# A minibinder and its interface with an SsuA/THI5-like protein

Our target was an SsuA/THI5-like domain-containing protein from Lachnospiraceae, or possibly one domain of it: MKKKVLRKMALCLGVTLMFAGCGTNNGKNQETAKDQETEQGASGDQETSDGQDASDGQEDAGQDAGGKDVTLNIAYQYGLAYAPLSIVKEQQLIEKAYEEATGGKVTVTWNQMSSGADINTGISAGSIDAGFMGAAPAITGVTKGVGYKIFTNLSGQEHGLMTNDENIKSFDDLIGSSNQIALVNIGSIQHILLAMALDNAGYDPHALDANIVAMAHPDGMTALQSGNVSCHLTSNPYIFKERKESSLYEIKDVTEAWGVDDSFIVGVASEAIHDNDPELYKALCSAIEEAVNFMNENQEEAAKITCEFDGNSEQEELEFIQKSKYTIETSNLFKLATFMAQTKFIETAPESYEDLVFENVSGN

We started from this 72-residue minibinder: SEEEEFEKKVKIRPNPFAQYIDLKRKYDKSVEEGTESEKVLALTKSDLDFMAEYLERVVPGAKEYLEEKLAE

The two are predicted to dock like this:
Amino acid sequence: MKKKVLRKMALCLGVTLMFAGCGTNNGKNQETAKDQETEQGASGDQETSDGQDASDGQEDAGQDAGGKDVTLNIAYQYGLAYAPLSIVKEQQLIEKAYEEATGGKVTVTWNQMSSGADINTGISAGSIDAGFMGAAPAITGVTKGVGYKIFTNLSGQEHGLMTNDENIKSFDDLIGSSNQIALVNIGSIQHILLAMALDNAGYDPHALDANIVAMAHPDGMTALQSGNVSCHLTSNPYIFKERKESSLYEIKDVTEAWGVDDSFIVGVASEAIHDNDPELYKALCSAIEEAVNFMNENQEEAAKITCEFDGNSEQEELEFIQKSKYTIETSNLFKLATFMAQTKFIETAPESYEDLVFENVSGN
Amino acid sequence: SEEEEFEKKVKIRPNPFAQYIDLKRKYDKSVEEGTESEKVLALTKSDLDFMAEYLERVVPGAKEYLEEKLAE
């Protein structure tokens, strides 16, 4: 029986199953899955980003005054992990900080993008100035020389590995088995955290690669609940919901490998705006810090604002905010980058933490 | 049979195979037409290489299968 015959038969299956689904293309699906981007489809029906793609007619013709008018094109997503951005947008914090510092005006566009790969393309092409994405795709973009660095941490979320089978108690019960583990995509932070948990437990970091089935977080939750997969590796709010179910069990290794205090979503900014428009860069940084402080100091009011973008009740949103970490300081970025290189998620490690971040960013 | 086992392995992973094929076609078109920067092409190539290595590791013969699909 020849491989060519087998492949022709598989082609028929591939065509039937795949091409109705739209190739989200270019590896962007991998990074999208890393960032909980599938959650945006449920909450983000506001398309403010597209109507404001202003041609750059406002940019900087009059550079002889400190108060020049500029445009800032931001790529972002909705969701609990991105919630401070709803505050930035609602309260116009960038616009206020820039006008206060310079007397000029910034036109901020908000471009909802499905993946870190889309953001990398946008920054490389000059159509996006700053973006918010998972730490893993951000590290990838920095080390590949896209032309950005991390300018802020944004949030941390809990991750967990859940099973519907009480007999699956550890990785020993999964390795070499036919059990399926749902997670959003190969190369996602979920995939990297699985690898990290395996490594911490003394196994090959890739020992469960054959067990992965890629699907969106809500589909993974449904598949776990219905028994269509044995395991689901996911983040808040899904892990929070799954932990409440008495018929589901947790393998704690993932949660112990990467916690709520560790960087999950970060902000990146082009080297171009950092180097060429330092007052705009400072306004961006200041706005994020102010939004993060607001989230932490005014949780009930924050929930009123963010719940509309996230598609939750105020009470649910408040509960989720209380289980999240919002901070501008990074945690374990260099450890993550080193691990990604060691395990071939990326080709080359950065030499230091400082290679990943701009000079104003504190943490590790 | 080997044929049945290969088909099962592909069937349970249709999404990564479709993602690779779509990305590779876009990559090849961009190279041919010169429509992307070298940095973006390098990122896309890195993603393609990662996906292909993953798929070959979990489904032996996946790279040859993908080449055949792309030739059609």

Every structure and binding effect here was predicted by computation, and none was measured.

Let me begin with the site, which the binder met mainly through helix 3. Early in that helix, the binder's V40 rested on target T121, and its L43 lay against target N120, K144 and V146. Further along, its F50, M51 and Y54 gathered around target I186, and its R57 formed a salt bridge with target D209. Binder loops added hydrogen bonds, from R13 to the backbone of target A210 and from S37 to target S124.

## The loop facing target S124

We begin with E3D and S37P together, a variant whose predicted affinity was far lower than that of the starting design. The binder's E3, in helix 1, had no lasting contact with the target, whereas S37 had its hydrogen bond to target S124. The variant could not be placed reliably on the target, and either replacement might have been responsible.

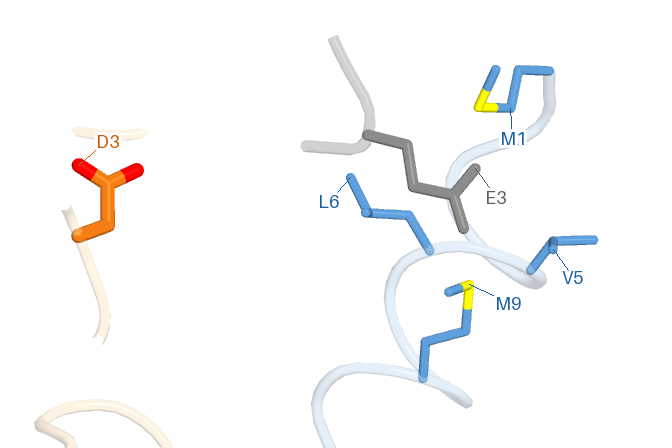
E3D is overlaid on the earlier pose near target M1, V5, L6 and M9, with the old side chain gray, the new one orange and target residues blue. These views use one predicted model apiece and draw its polar contacts as dashes; the text goes by what most predictions agree on, which may be fewer bonds.

When S37P was combined with K39I, recognition of the target was predicted to deteriorate sharply. The binder's K39, early in helix 3, had hydrogen-bonded to the backbone of target G145, so both replacements removed a side chain that made a polar contact. No trustworthy pose emerged to show what the isoleucine did.

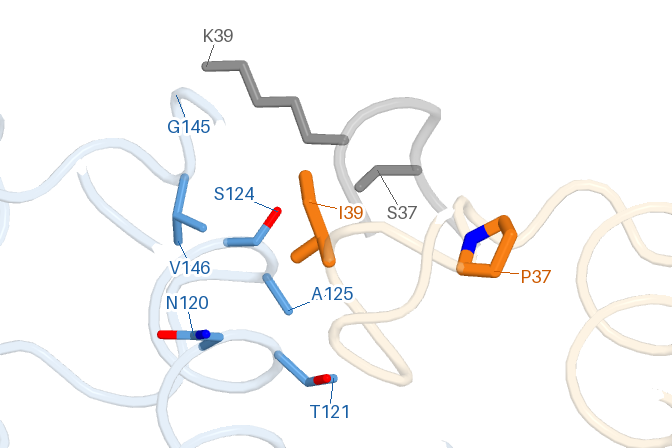
K39I and S37P are overlaid on the earlier pose, beside target T121, S124, G145 and V146.

Relative to the starting design, E3D alone was expected to bind about the same. The shorter side chain kept its negative charge, and neither acid engaged the target steadily. The pose shifted, with binder M51 leaving target I186 for V15, and the replacement was not kept.

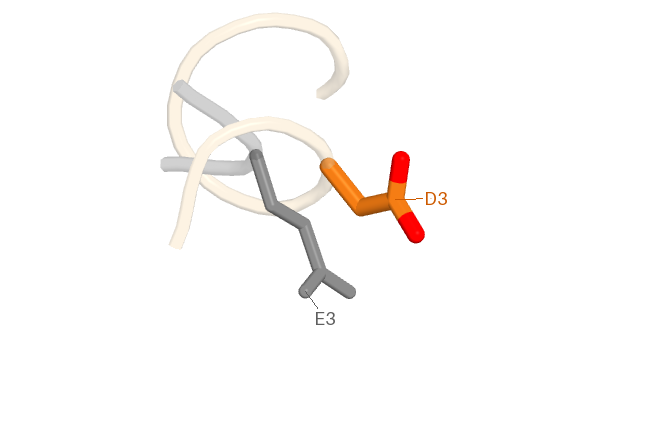
E3D is shown with the old binder overlaid on the new pose and no target residue near enough to draw.

In the model, P14A with S37P appeared to leave the binder much worse at binding. Its P14, in helix 2, had made no persistent contact, and the variant's placement was too uncertain to reveal any role for the alanine.

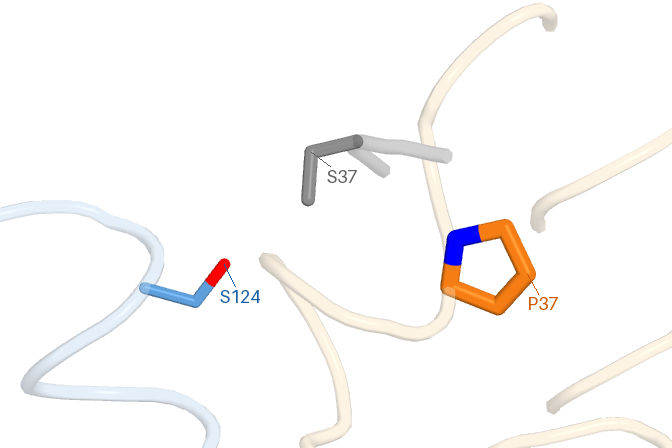
S37P, from the variant with P14A, is overlaid on the earlier pose beside target S124.

S37P by itself underperformed the starting design in the predictions, though by less than the paired variants had. Again there was no dependable pose. Proline lacks the hydroxyl that serine could offer target S124, and it restricts the backbone, so I would infer that the loop needed its hydrogen bond, its shape, or both.

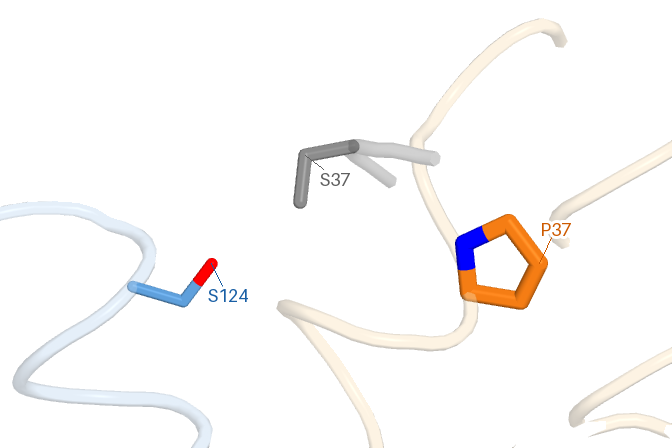
S37P alone is overlaid on the earlier pose next to target S124.

## Around target K144, N185 and I186

For the variant carrying L43A and E64R, predicted binding deteriorated. Alanine removed most of the side chain that had lain against target N120, K144 and V146, while E64R reversed a charge in helix 4 that had no regular partner on the target. Lost packing seemed the likelier cause, but the pose was unresolved and the replacements were not separated.

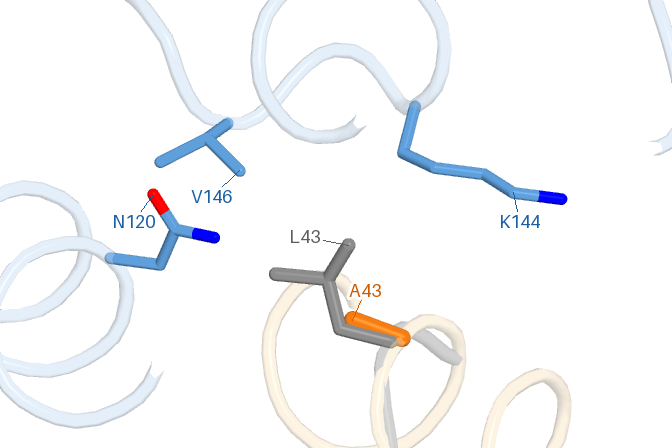
L43A is overlaid on the earlier pose among target N120, K144 and V146.

Variant Q19E had a computed affinity similar to that of the starting design, which remained the best design so far. The binder's Q19, in helix 2, had only grazed target N185. The glutamate found no lasting contact, and the binder adopted a different pose. Apparently there was little to lose here, and little to gain from a negative charge.

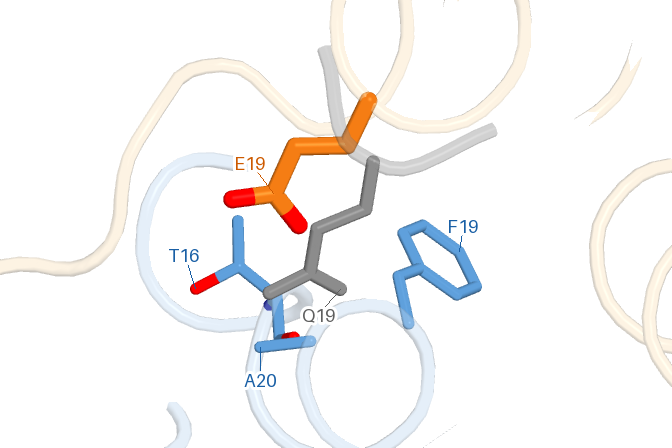
Q19E is shown near target T16, F19 and A20, with the old binder overlaid on the new pose.

Once P16Q was made, recognition of the target was predicted to improve greatly. This helix 2 proline had not engaged the target consistently, but glutamine settled against target I186 and A214. Its longer side chain probably widened the patch that helix 3 already covered, and removing a proline may also have relaxed the backbone.

The pose shifted as well, bringing binder E3 against target V5, and binder F6 and V10 against target M9. This variant became the best design so far, and Q16 was carried forward.

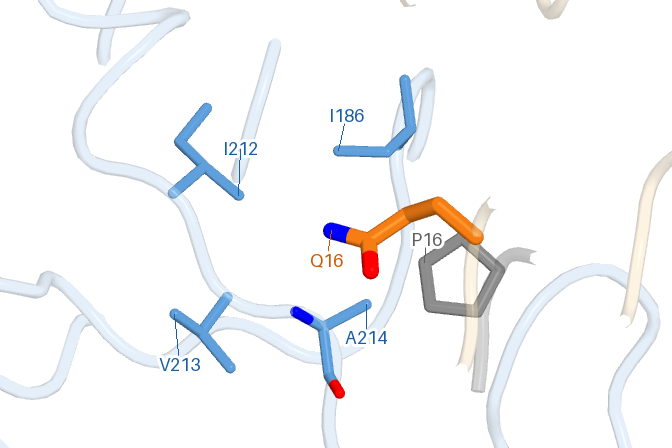
P16Q is shown with target I186, I212, V213 and A214.

## The K144 patch and the target's N-terminal stretch

Relative to the P16Q design, L43Q was expected to bind far worse. The binder's glutamine still touched target K144, but no longer N120 or V146. The pose moved, and binder E3, F6 and E7 lost their contacts with target V5 and M9. A polar amide was probably a poor match for a surface that included valine and the hydrocarbon stem of lysine.

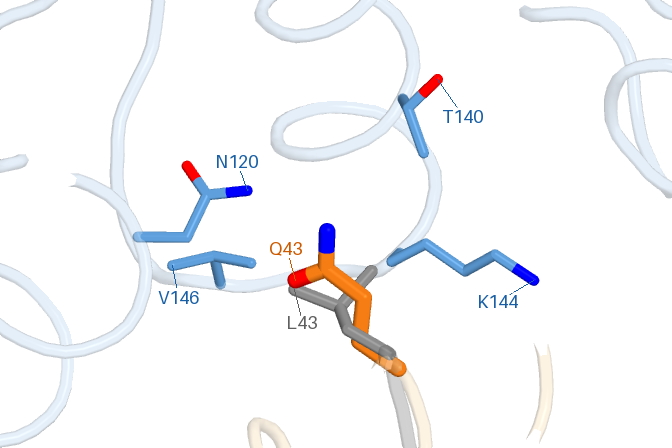
L43Q is shown among target N120, T140, K144 and V146.

In the model, Y65Q appeared to leave the binder much poorer at binding. Its Y65, in helix 4, had rested against target L6 and M9, whereas glutamine held no steady contact. As the pose shifted, helix 1 again lost target V5 and M9, and new packing of binder R13 against target A210 did not compensate. The broad aromatic ring presumably suited those nonpolar partners better than an amide did.

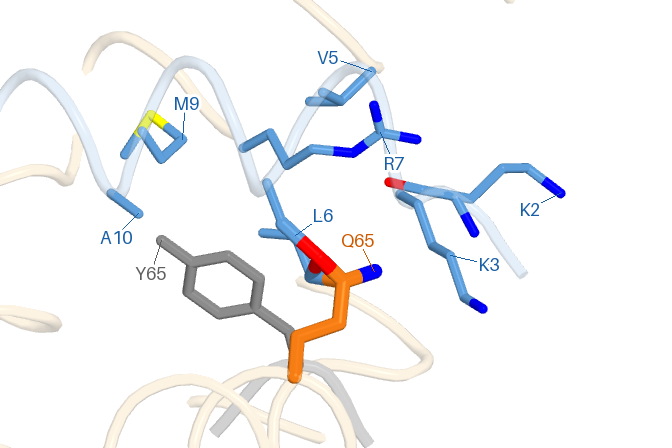
Y65Q is shown beside target V5, L6, M9 and their neighbors.

Q19L underperformed the best design so far in predicted binding. In that design, binder Q19 lay against target C22, while the leucine merely brushed target N185. The pose shifted, and the same helix 1 contacts disappeared. Since glutamate had been tolerated, albeit before P16Q, this position may have preferred a polar side chain.

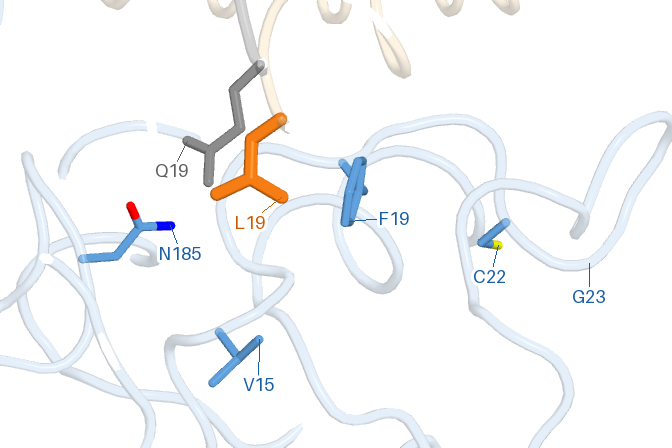
Q19L is shown with target V15, F19, C22, G23 and N185.

For the L43N variant, predicted binding deteriorated steeply. The asparagine hydrogen-bonded to target S124 and, through its backbone, to target K144. In the shifted pose, binder K39 also bonded to the backbone of target V146, and binder D47 formed a salt bridge with target K144. But the leucine's packing was gone, and binder Y65 lost target M9.

Polar groups must shed water to pair at an interface, so new hydrogen bonds need not bring a net gain. Together with the alanine and glutamine variants, this suggested that position 43 needed nonpolar bulk.

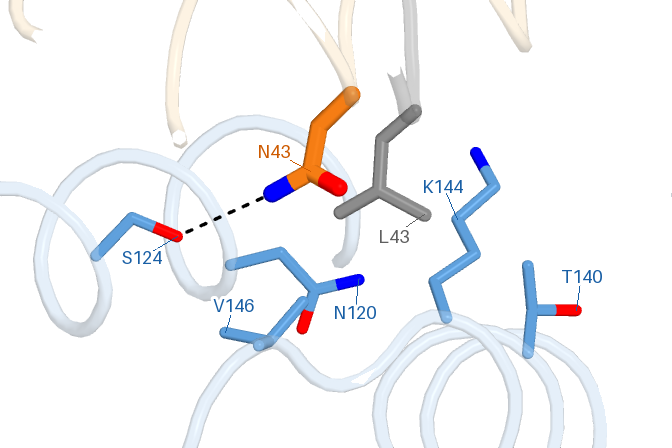
L43N is shown among target N120, S124, T140, K144 and V146.

## Along the binder's helices

The variant with E7T and F17P had a far lower predicted affinity than the best design so far. Binder E7, in helix 1, had touched target M9, while F17 had no stable target contact. No reliable pose emerged, so the contacts could not explain the result. A proline in helix 2 might have distorted the backbone beside Q16, but its effect was not separated from that of E7T.

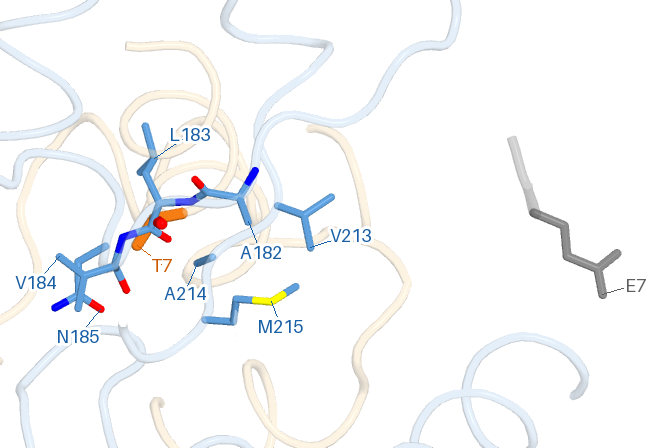
E7T is overlaid on the earlier pose, with target residues including V184, N185, V213 and A214.

With K39I and Y54H made together, recognition of the target was predicted to improve. At binder position 39, the hydrogen bond to the backbone of target G145 gave way to packing against target V146, a natural partner for isoleucine. At position 54, also in helix 3, the smaller histidine ring stayed against target I186 and D209, but lacked tyrosine's contact with target H191 and its hydrogen bond to the D209 backbone.

The pose shifted, bringing binder N15 against target A214. Helix 1 again lost target V5 and M9, so that loss alone was unlikely to explain the earlier setbacks. Both replacements were kept, though neither could be given the credit by itself.

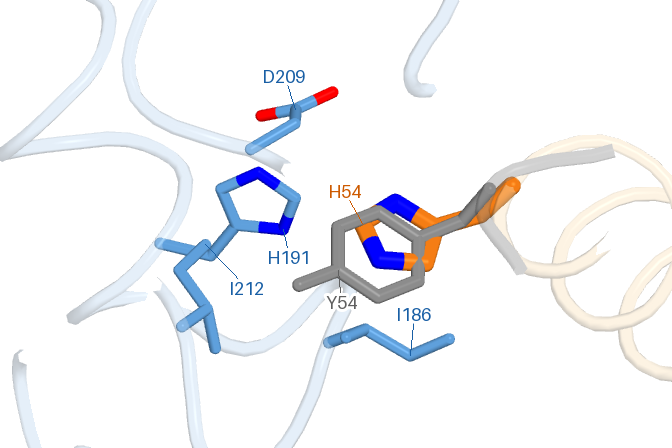
Y54H is shown with target I186, H191, D209 and I212.

## What the target asked of a binder

The best design overall carried P16Q, K39I and Y54H. Its interface was modelled with confidence, and it was predicted to bind far better than the starting design.

This was its sequence: SEEEEFEKKVKIRPNQFAQYIDLKRKYDKSVEEGTESEIVLALTKSDLDFMAEHLERVVPGAKEYLEEKLAE

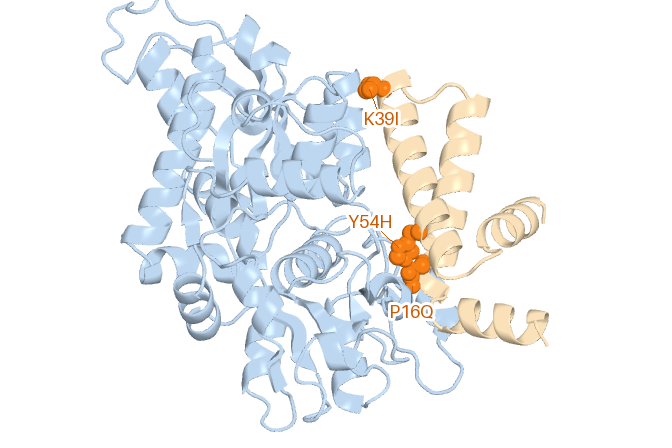
The whole final complex is shown with the target pale blue, the binder pale orange and the side chains that differ from the start as orange spheres.

So what did the predictions favor? Around target I186, they favored broad coverage: the binder's nonpolar F50 and M51, a ring at position 54, and a glutamine at 16 that also reached target A214. That glutamine was the clearest single gain. At target K144 and V146, they favored nonpolar bulk, with leucine at binder position 43 and, in company with H54, isoleucine at 39.

Polar contacts surrounded these patches. The binder's S37 bonded to target S124, its E36 to target T121, and its Q19 to target N26 and N185. Its R13 and N15 bonded to the target backbone at A210 and A214, and its R57 paired with target D209. Of these, only positions 19 and 37 were varied, so the others, like F50 and M51, were supported by the modelled structure alone.

The predictions argued against proline at binder position 37, polar amides at 43, leucine at 19 and, at least in the P16Q design, glutamine in place of Y65. Overall, they favored well-placed packing and an intact loop at S37 over simply adding hydrogen bonds.